The target is a bacterial cyclic nucleotide-binding domain-containing protein.

Target sequence: MEQDQKQAVIQKIQELRGLRIFSVLTDRDIFEVMKRSDIISVPEGSTVFTEGDEDQALYVIIKGEFEVTARSPVSGELIRFSCAGQGLVFGEMAFLDRQPRSATITATEDSEVFGFTREDYEDLLAASPATAARFMMGVAEILSRRLRGVDQRIKHST

Starting minibinder sequence: MEKTPVQKARERNREARELIRELGPEAIPEIKRMVQEAKEEDEDGKGVGYKSIEILLAILEKEAQ

Predicted complex (target, then binder):
Amino acid sequence: MEQDQKQAVIQKIQELRGLRIFSVLTDRDIFEVMKRSDIISVPEGSTVFTEGDEDQALYVIIKGEFEVTARSPVSGELIRFSCAGQGLVFGEMAFLDRQPRSATITATEDSEVFGFTREDYEDLLAASPATAARFMMGVAEILSRRLRGVDQRIKHST
Amino acid sequence: MEKTPVQKARERNREARELIRELGPEAIPEIKRMVQEAKEEDEDGKGVGYKSIEILLAILEKEAQ
């Protein structure tokens, strides 16, 4: 029993280590981050957060699929699209800029996420500034990659 | 409106972290009880609310060695 629990924890660490956002982190960094984070099972149909919420957590998909919905400020119509794939990050905007959630995120199958609040980051920064810096570099690389994707769409749309 | 599974999980994790901060290894018995209670609430076997606490417990036990 104790042996099985240790093995499961080790496997979870290796699973997180394989995600792109964590690629610059050492084993010690991952350990420090895990002490201050949430691993959350999200059943199919469950909402992670709702548009307008003031919580400030980012999430990384460990497994599963989610639907993103938001209400158009102009038409009032509900806009929908999917967010699927191990390693994808959502919720990062409110984490970074402290603005209310811009969309609702709902699991479309049984899923699992890593969750990390802005408060968790501040605690990490106080305890291990080097780890916090490497974590933020991982977040920045994800954003940079998304921005490059937007640039490519603009270049091809004209 | 009732708390979502995600909200419940985050609340439990915060409680566990506070106990660990206050008590260090002396929190182990209470964290074990919290894990057991969360497992009993997990009627569908979906693991809601206790995986993070189990990870915290394992980390705490390793650091206490």
């Amino acid at each position: 029993m104790e042996q099985d629990q240790k093995q499961a924890v080790i496997q979870k660490i290796q699973e997180l280590r394989g995600l792109r956002i964590f690629s610059v982190l050492t084993d010690r960094d991952i350990f420090e981050v895990m002490k201050r984070s949430d691993i959350i099972s999200v059943p199919e149909g469950s909402t992670v957060f709702t548009e307008g919420d003031e919580d400030q957590a980012l999430y990384v998909i460990i497994k599963g699929e989610f639907e993103v919905t938001a209400r158009s400020p102009v038409s009032g119509e509900l806009i929908r699209f999917s967010c699927a794939g191990q390693g994808l990050v959502f919720g990062e905007m409110a984490f970074l800029d402290r603005q209310p959630r811009s969309a609702t995120i709902t699991a479309t199958e049984d899923s699992e996420v890593f969750g990390f609040t802005r408060e968790d980051y501040e605690d990490l920064l106080a305890a291990s500034p080097a780890t916090a810096a490497r974590f933020m570099m991982g977040v920045a690389e994800i954003l940079s990659r998304r921005l490059r994707g937007v640039d490519q769409r603009i270049k091809h749309s004209t | 409106m009732e708390k979502t599974p995600v909200q419940k999980a985050r609340e439990r994790n915060r409680e566990a972290r506070e106990l660990i901060r206050e008590l260090g290894p002396e929190a182990i018995p209470e964290i074990k009880r919290m894990v057991q209670e969360a497992k009993e609430e997990d009627e569908d076997g979906k693991g809601v609310g206790y995986k993070s606490i189990e990870i915290l417990l394992a980390i705490l036990e390793k650091e206490a060695q």

All structures and outcomes here come from computational prediction rather than measurement, so real binding may differ.

The first mutant, A9L, underperforms the starting design in silico. A9, on the binder's first helix, only grazes target I40, and with leucine there the model cannot place the binder reliably. The larger side chain may not fit, although there is no dependable structure to confirm a clash.

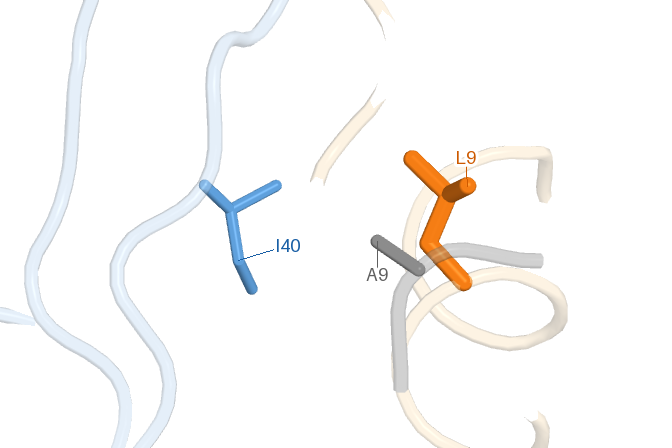
A9L beside target I40, with the old side chain in gray, the new one in orange and target residues in blue. The close-ups each come from a single predicted structure, whose polar contacts are dashed; the text counts only contacts that most of the models share.

R17Q/L56R is disfavored by the calculation. Binder R17, on the first helix, forms salt bridges with target D38 and D120, hydrogen-bonds to the backbone of target S37 and rests against target R36. Binder L56, on the third helix, lies against target K35. The mutant removes a positive charge near acids and adds one near a lysine. Either could explain its uncertain placement.

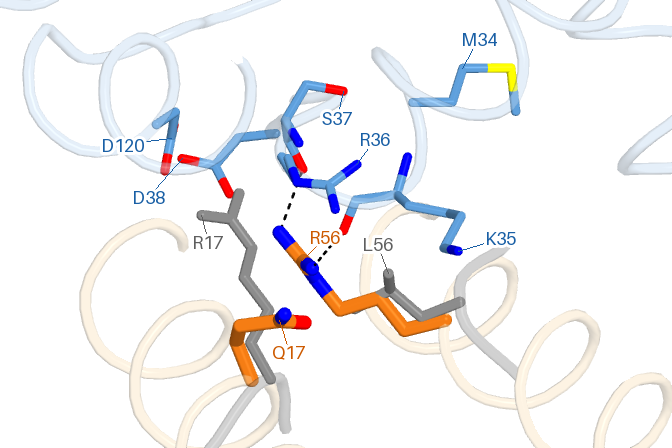
R17Q/L56R with target M34, K35, R36, S37, D38 and D120.

R17Q alone also underperforms, again without a reliable binding arrangement. Losing this arginine is therefore enough to hurt the design. Glutamine can hydrogen-bond, but it is shorter and neutral, which suggests that target D38 and D120 need a positive charge with reach.

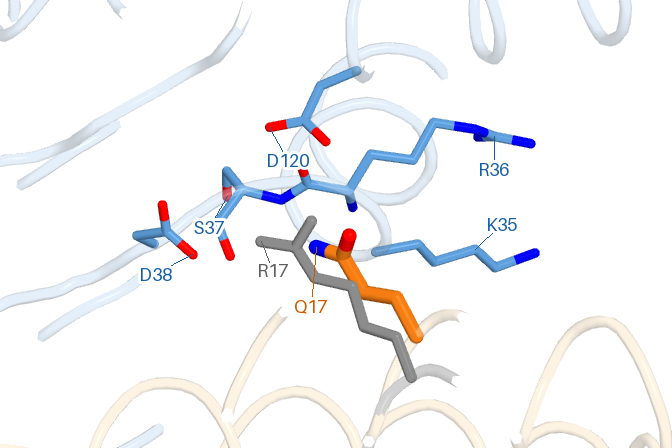
R17Q near target K35, R36, S37, D38 and D120.

The calculation disfavors E63I. Near the end of the binder's third helix, E63 makes a salt bridge with target K35. Isoleucine cannot pair with that charge, a plausible reason why the model no longer settles on a complex.

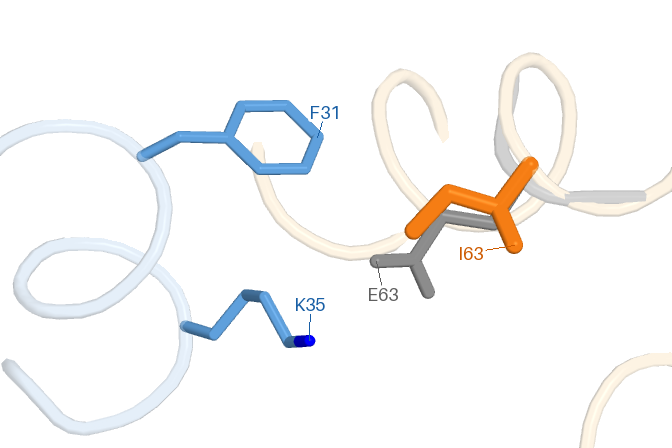
E63I, overlaid on the earlier design's pose, with target F31 and K35.

R10K/N13R underperforms in silico. On the binder's first helix, R10 lies against target I40, pairs with target D55 and hydrogen-bonds to target Y59, while binder N13 touches and hydrogen-bonds to target D38. Arginine at 13 might be too bulky despite its complementary charge, but the mutant's placement is unreliable and the two mutations cannot be separated.

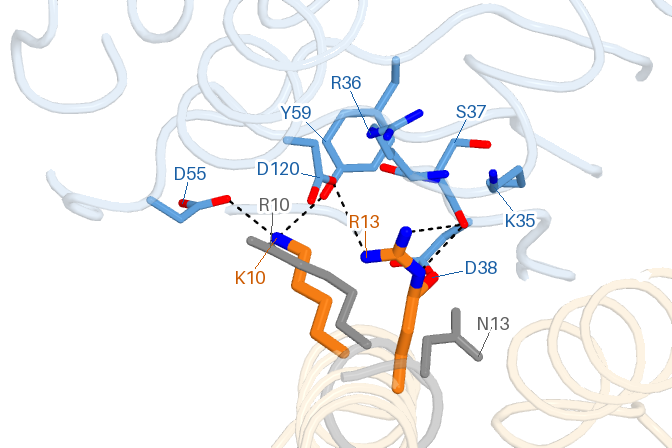
R10K/N13R with target K35, R36, S37, D38, D55, Y59 and D120.

R10I/K62F outperforms the starting design and becomes the working design. Binder I10 keeps the contact with target I40 while giving up the polar bonds to target D55 and Y59. On the third helix, binder K62 hardly reached target F31, whereas F62 sits against both that ring and target K6. Elsewhere, binder N13 gains a hydrogen bond to the backbone of target S37, and binder K51 loses its salt bridge to target E112. Matching nonpolar side chains to nonpolar target surface probably outweighs the lost bonds, though neither mutation can take the credit alone.

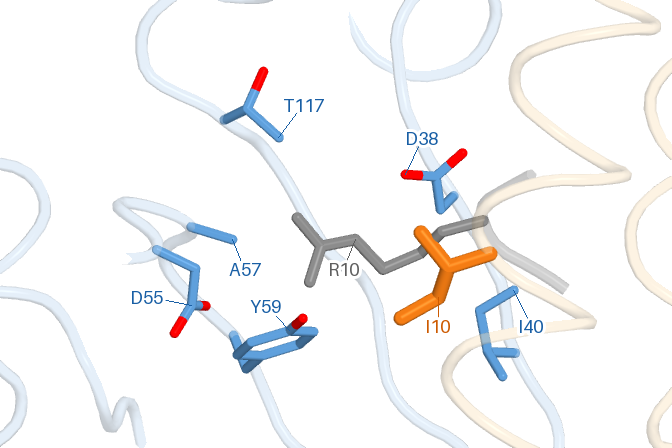
R10I with target D38, I40, D55, A57, Y59 and T117.

N13H is disfavored relative to this working design. Histidine keeps the hydrogen bond to target D38 and reaches target I40, but the bond to the target's S37 backbone disappears, as does binder A9's contact with I40. The ring may be too large to sit comfortably against this strand.

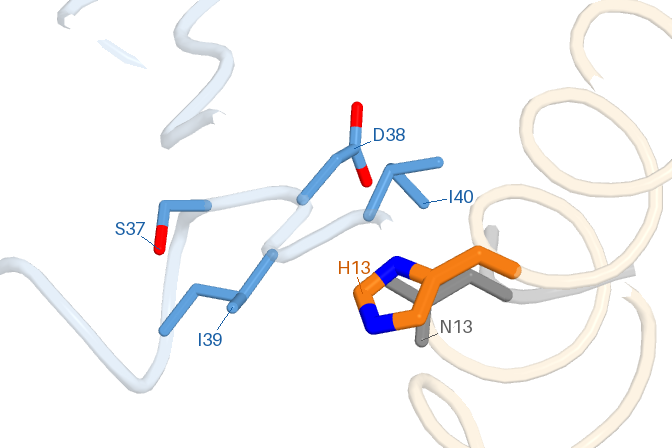
N13H beside target S37, D38, I39 and I40.

A9R/N13L underperforms in silico. Binder R9 exchanges alanine's contact with target I40 for a hydrogen bond to the backbone of target S41. Binder L13 still touches target D38 but cannot hydrogen-bond to it or to target S37. Binder V6 and K46 also lose packing contacts. Leucine against a carboxylate is a likely cost, although the enlarged position 9 may contribute.

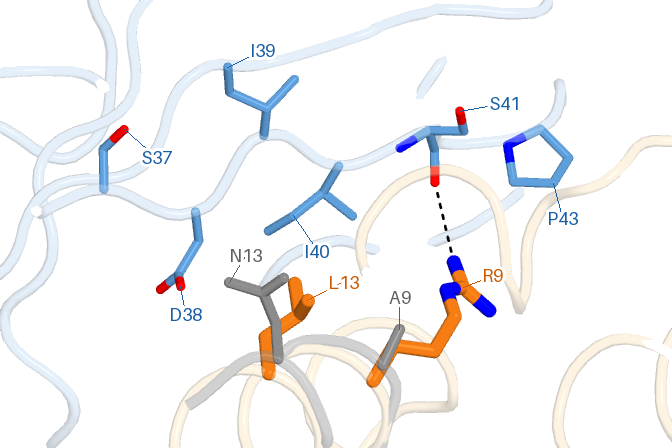
A9R/N13L with target S37, D38, I39, I40, S41 and P43.

The calculation favors N13S/V35I, and both mutations join the working design. Binder S13 keeps the contact and hydrogen bond with target D38 while giving up the bond to the target's S37 backbone, so that bond appears dispensable. Position 35, on the binder's second helix, has no lasting target contact as valine or isoleucine. A smaller hydrogen-bond donor at 13 or better internal packing at 35 could help, but the contacts do not show which.

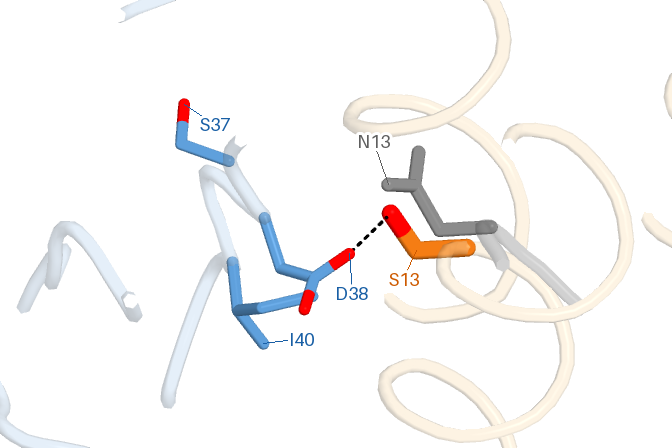
N13S beside target S37, D38 and I40.

V48Q/F62N underperforms the working design. In the binder's loop, Q48 touches target P43 as valine did, though neighboring binder K46 loses its contact with that proline. Binder N62 only brushes target K6 and F31. Losing the aromatic packing is the likelier cause, but V48Q is not ruled out.

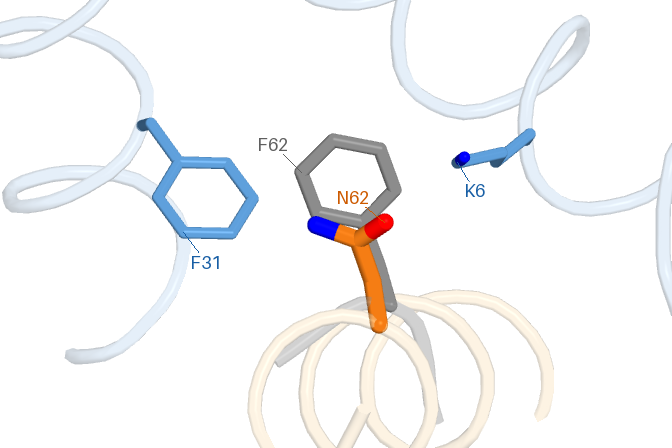
F62N with target K6 and F31.

Y50A makes essentially no difference in the calculation and is not kept. Neither tyrosine nor alanine at this binder loop position contacts the target consistently, so the ring seems to add little to the interface.

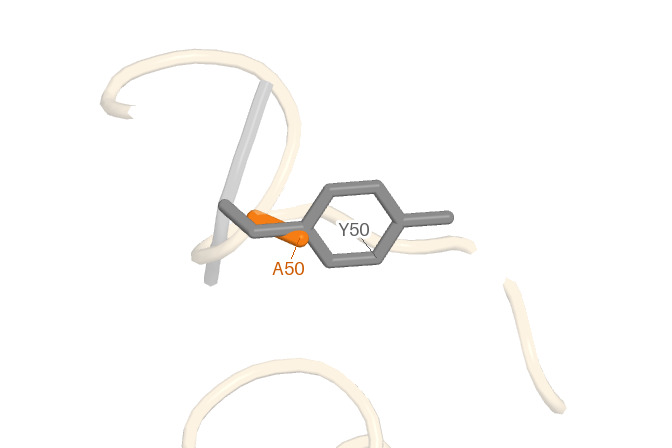
Y50A, with no target residue close enough to be drawn.

A9L/R17H is strongly disfavored, and the model finds no dependable complex. Leucine again replaces the small binder residue beside target I40. Histidine, shorter than arginine and mostly neutral, is unlikely to preserve binder R17's salt bridges to target D38 and D120. Both positions have already proved sensitive, so both may contribute.

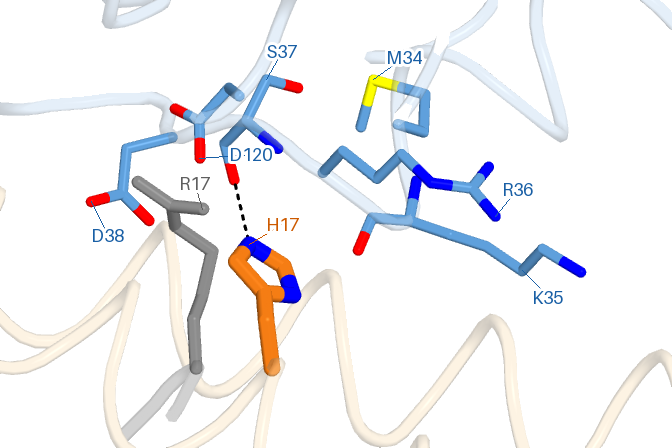
R17H near target M34, K35, R36, S37, D38 and D120.

K51H outperforms the working design in silico and is carried forward. Binder K51, on the third helix, had only a marginal contact with target S41. Histidine lies against target I39, I40, S41 and E112 and hydrogen-bonds to E112. This single mutation suggests that a compact polar ring suits the mixed surface here better than a flexible lysine does.

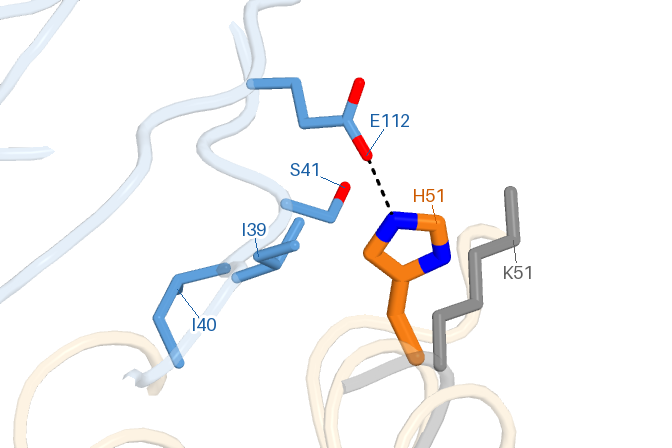
K51H against target I39, I40, S41 and E112.

I10R/S13N underperforms by a wide margin. Both binder positions revert to their starting residues and recover their bonds: R10 to target D55 and Y59, and N13 to the target's S37 backbone. Binder H51 meanwhile loses contact with target S41. More polar bonds do not make a better design here, perhaps because they fail to repay the cost of ordering longer side chains and stripping away their water.

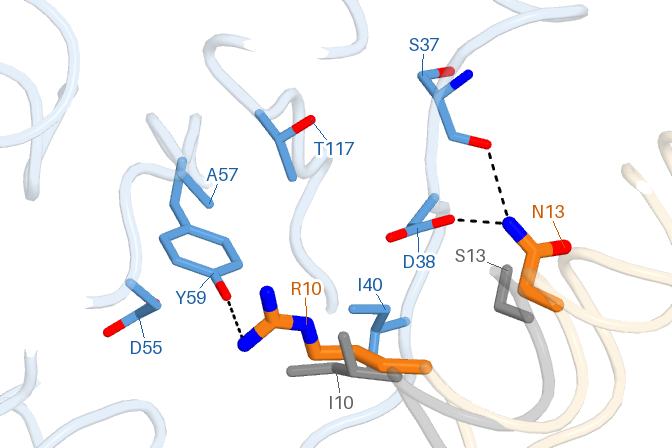
I10R/S13N with target S37, D38, I40, D55, A57, Y59 and T117.

The calculation strongly disfavors S52Q. Binder S52, on the third helix, touches target I39 and hydrogen-bonds to its backbone. Glutamine keeps these interactions, adds a bond to the target's S37 backbone and touches target D38. However, binder H51 loses contact with target I39 and S41, and binder K46 with target P43. The longer side chain probably pushes its neighbors off the strand.

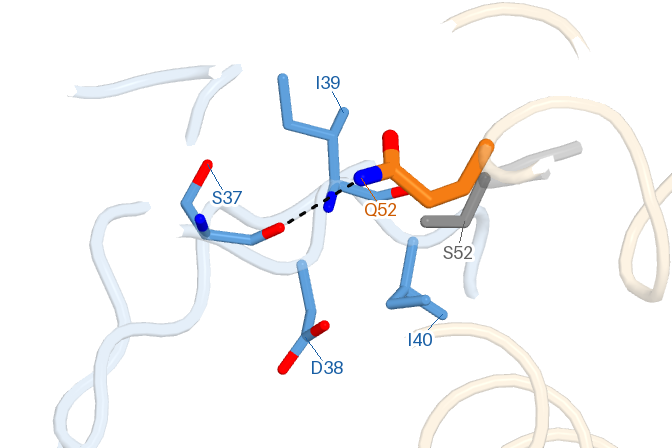
Close-up of S52Q with target S37, D38, I39 and I40.

S52Q/E63L also underperforms heavily, and its placement is unreliable. Besides enlarging binder position 52, it removes binder E63, which by now lies against target F31 and K35 as well as forming the K35 salt bridge. Leucine cannot supply that charge, but S52Q is so damaging alone that the share due to E63L is unclear.

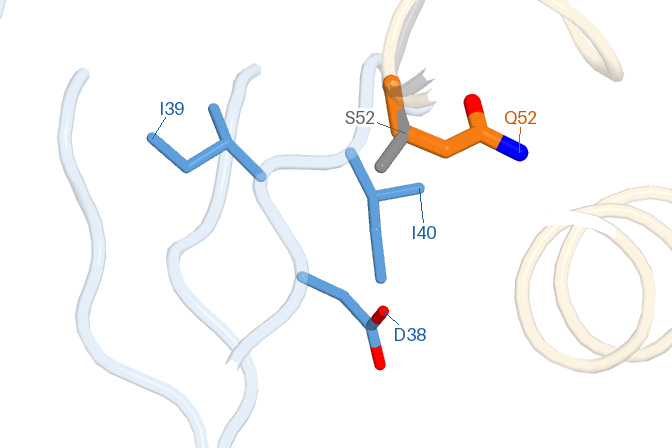
S52Q near target D38, I39 and I40.

I10R/E63D is disfavored in silico. Binder R10 again bonds to target D55 and Y59. Binder D63 retains the salt bridge to target K35 and the contact with target F31, but no longer lies along K35. Elsewhere, binder R14 loses a salt bridge to target D38, binder R17 its bond to the target's S37 backbone, and binder K46 its contact with target P43. Arginine may disturb the first helix's seating, though the shorter acid could also matter.

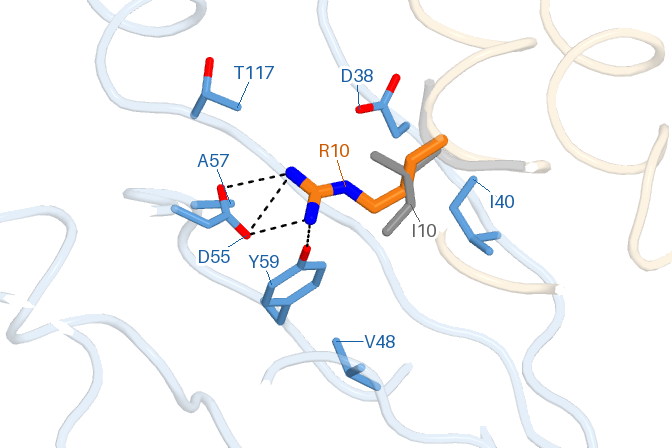
I10R among target D38, I40, V48, D55, A57, Y59 and T117.

I10F underperforms the working design. Phenylalanine extends the contact from target I40 to target D38 and Y59, yet binder S52 loses its hydrogen bond to the target's I39 backbone. Nonpolar character alone is apparently not enough, as the larger ring may shift the binder away from that bond.

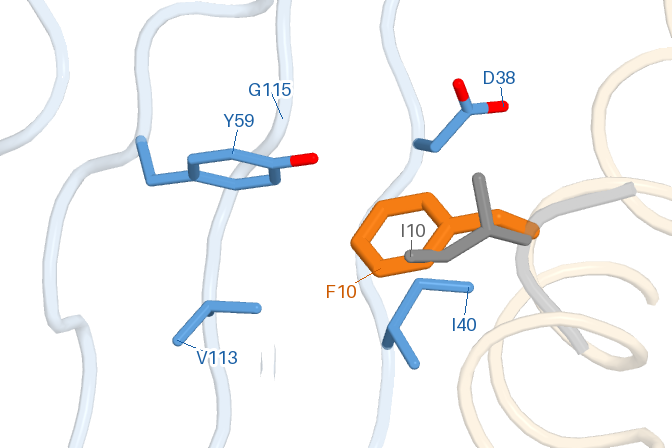
I10F with target D38, I40, Y59, V113 and G115.

A58L/E61D is heavily disfavored by the calculation. On the binder's third helix, A58 only skims target Q5 and V9, whereas L58 presses against Q5. Binder D61 keeps glutamate's hydrogen bond to target Q5 and adds close contact. At a distance, binder T4 picks up target T47 and V48, while binder S13 loses its packing against target D38 and binder R14 its salt bridge to it. This suggests that the binder tilts, though neither mutation is isolated as the cause.

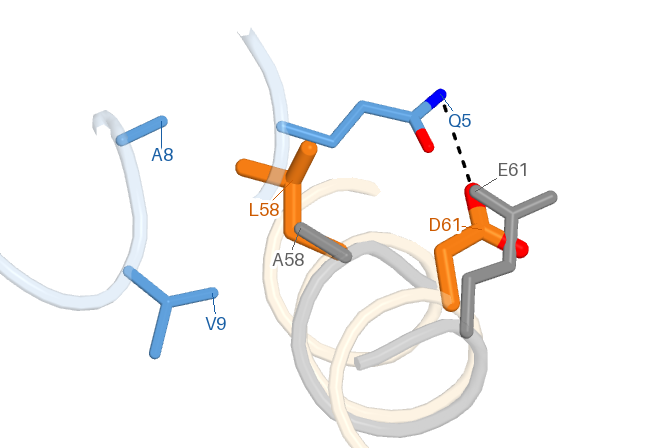
A58L/E61D beside target Q5, A8 and V9.

The best design overall is R10I/N13S/V35I/K51H/K62F, which far outperforms the starting design in silico and has a confidently predicted interface.

Final sequence: MEKTPVQKAIERSREARELIRELGPEAIPEIKRMIQEAKEEDEDGKGVGYHSIEILLAILEFEAQ

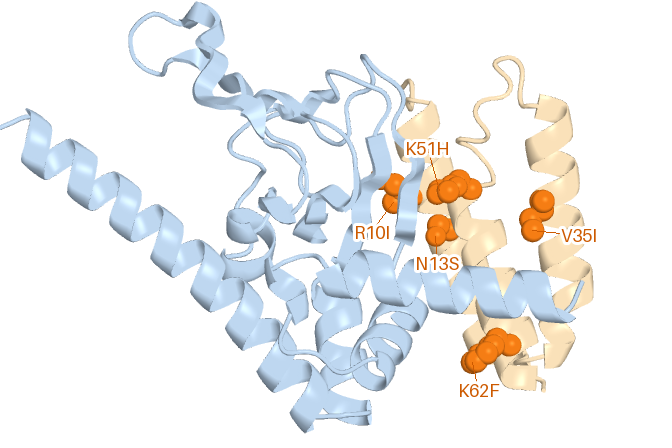
The final complex, with the target in pale blue, the binder in pale orange and side chains that differ from the start as orange spheres.

The predictions favor a binder that fits closely along the target strand from D38 to S41. On the binder's first helix, they favor isoleucine at 10 against target I40, a small hydrogen-bond donor at 13 facing target D38, and arginine at 17 bridging target D38 and D120. Binder R14 and R21 add salt bridges to target D38 and D123, and binder K46 pairs with target D110, although these positions were never varied.

On the third helix, the calculation favors histidine at 51 beside target E112 and serine at 52 against the target's I39 backbone. Binder I55 and I59, also untested, cover target I39, F31 and M34. The preferred helix end has phenylalanine at 62 against target K6, V9 and F31, followed by glutamate at 63 for target K35. The support for positions 13 and 62 comes partly or wholly from paired mutations.

The predictions argue against removing the charge at binder positions 17 or 63, enlarging 9 or 52, and placing bulky side chains at 10 or 13. The combination A58L/E61D is also best avoided. Several disfavored mutants gain contacts locally while losing them elsewhere, so a new interaction looks most promising when it leaves the rest of the modelled interface seated.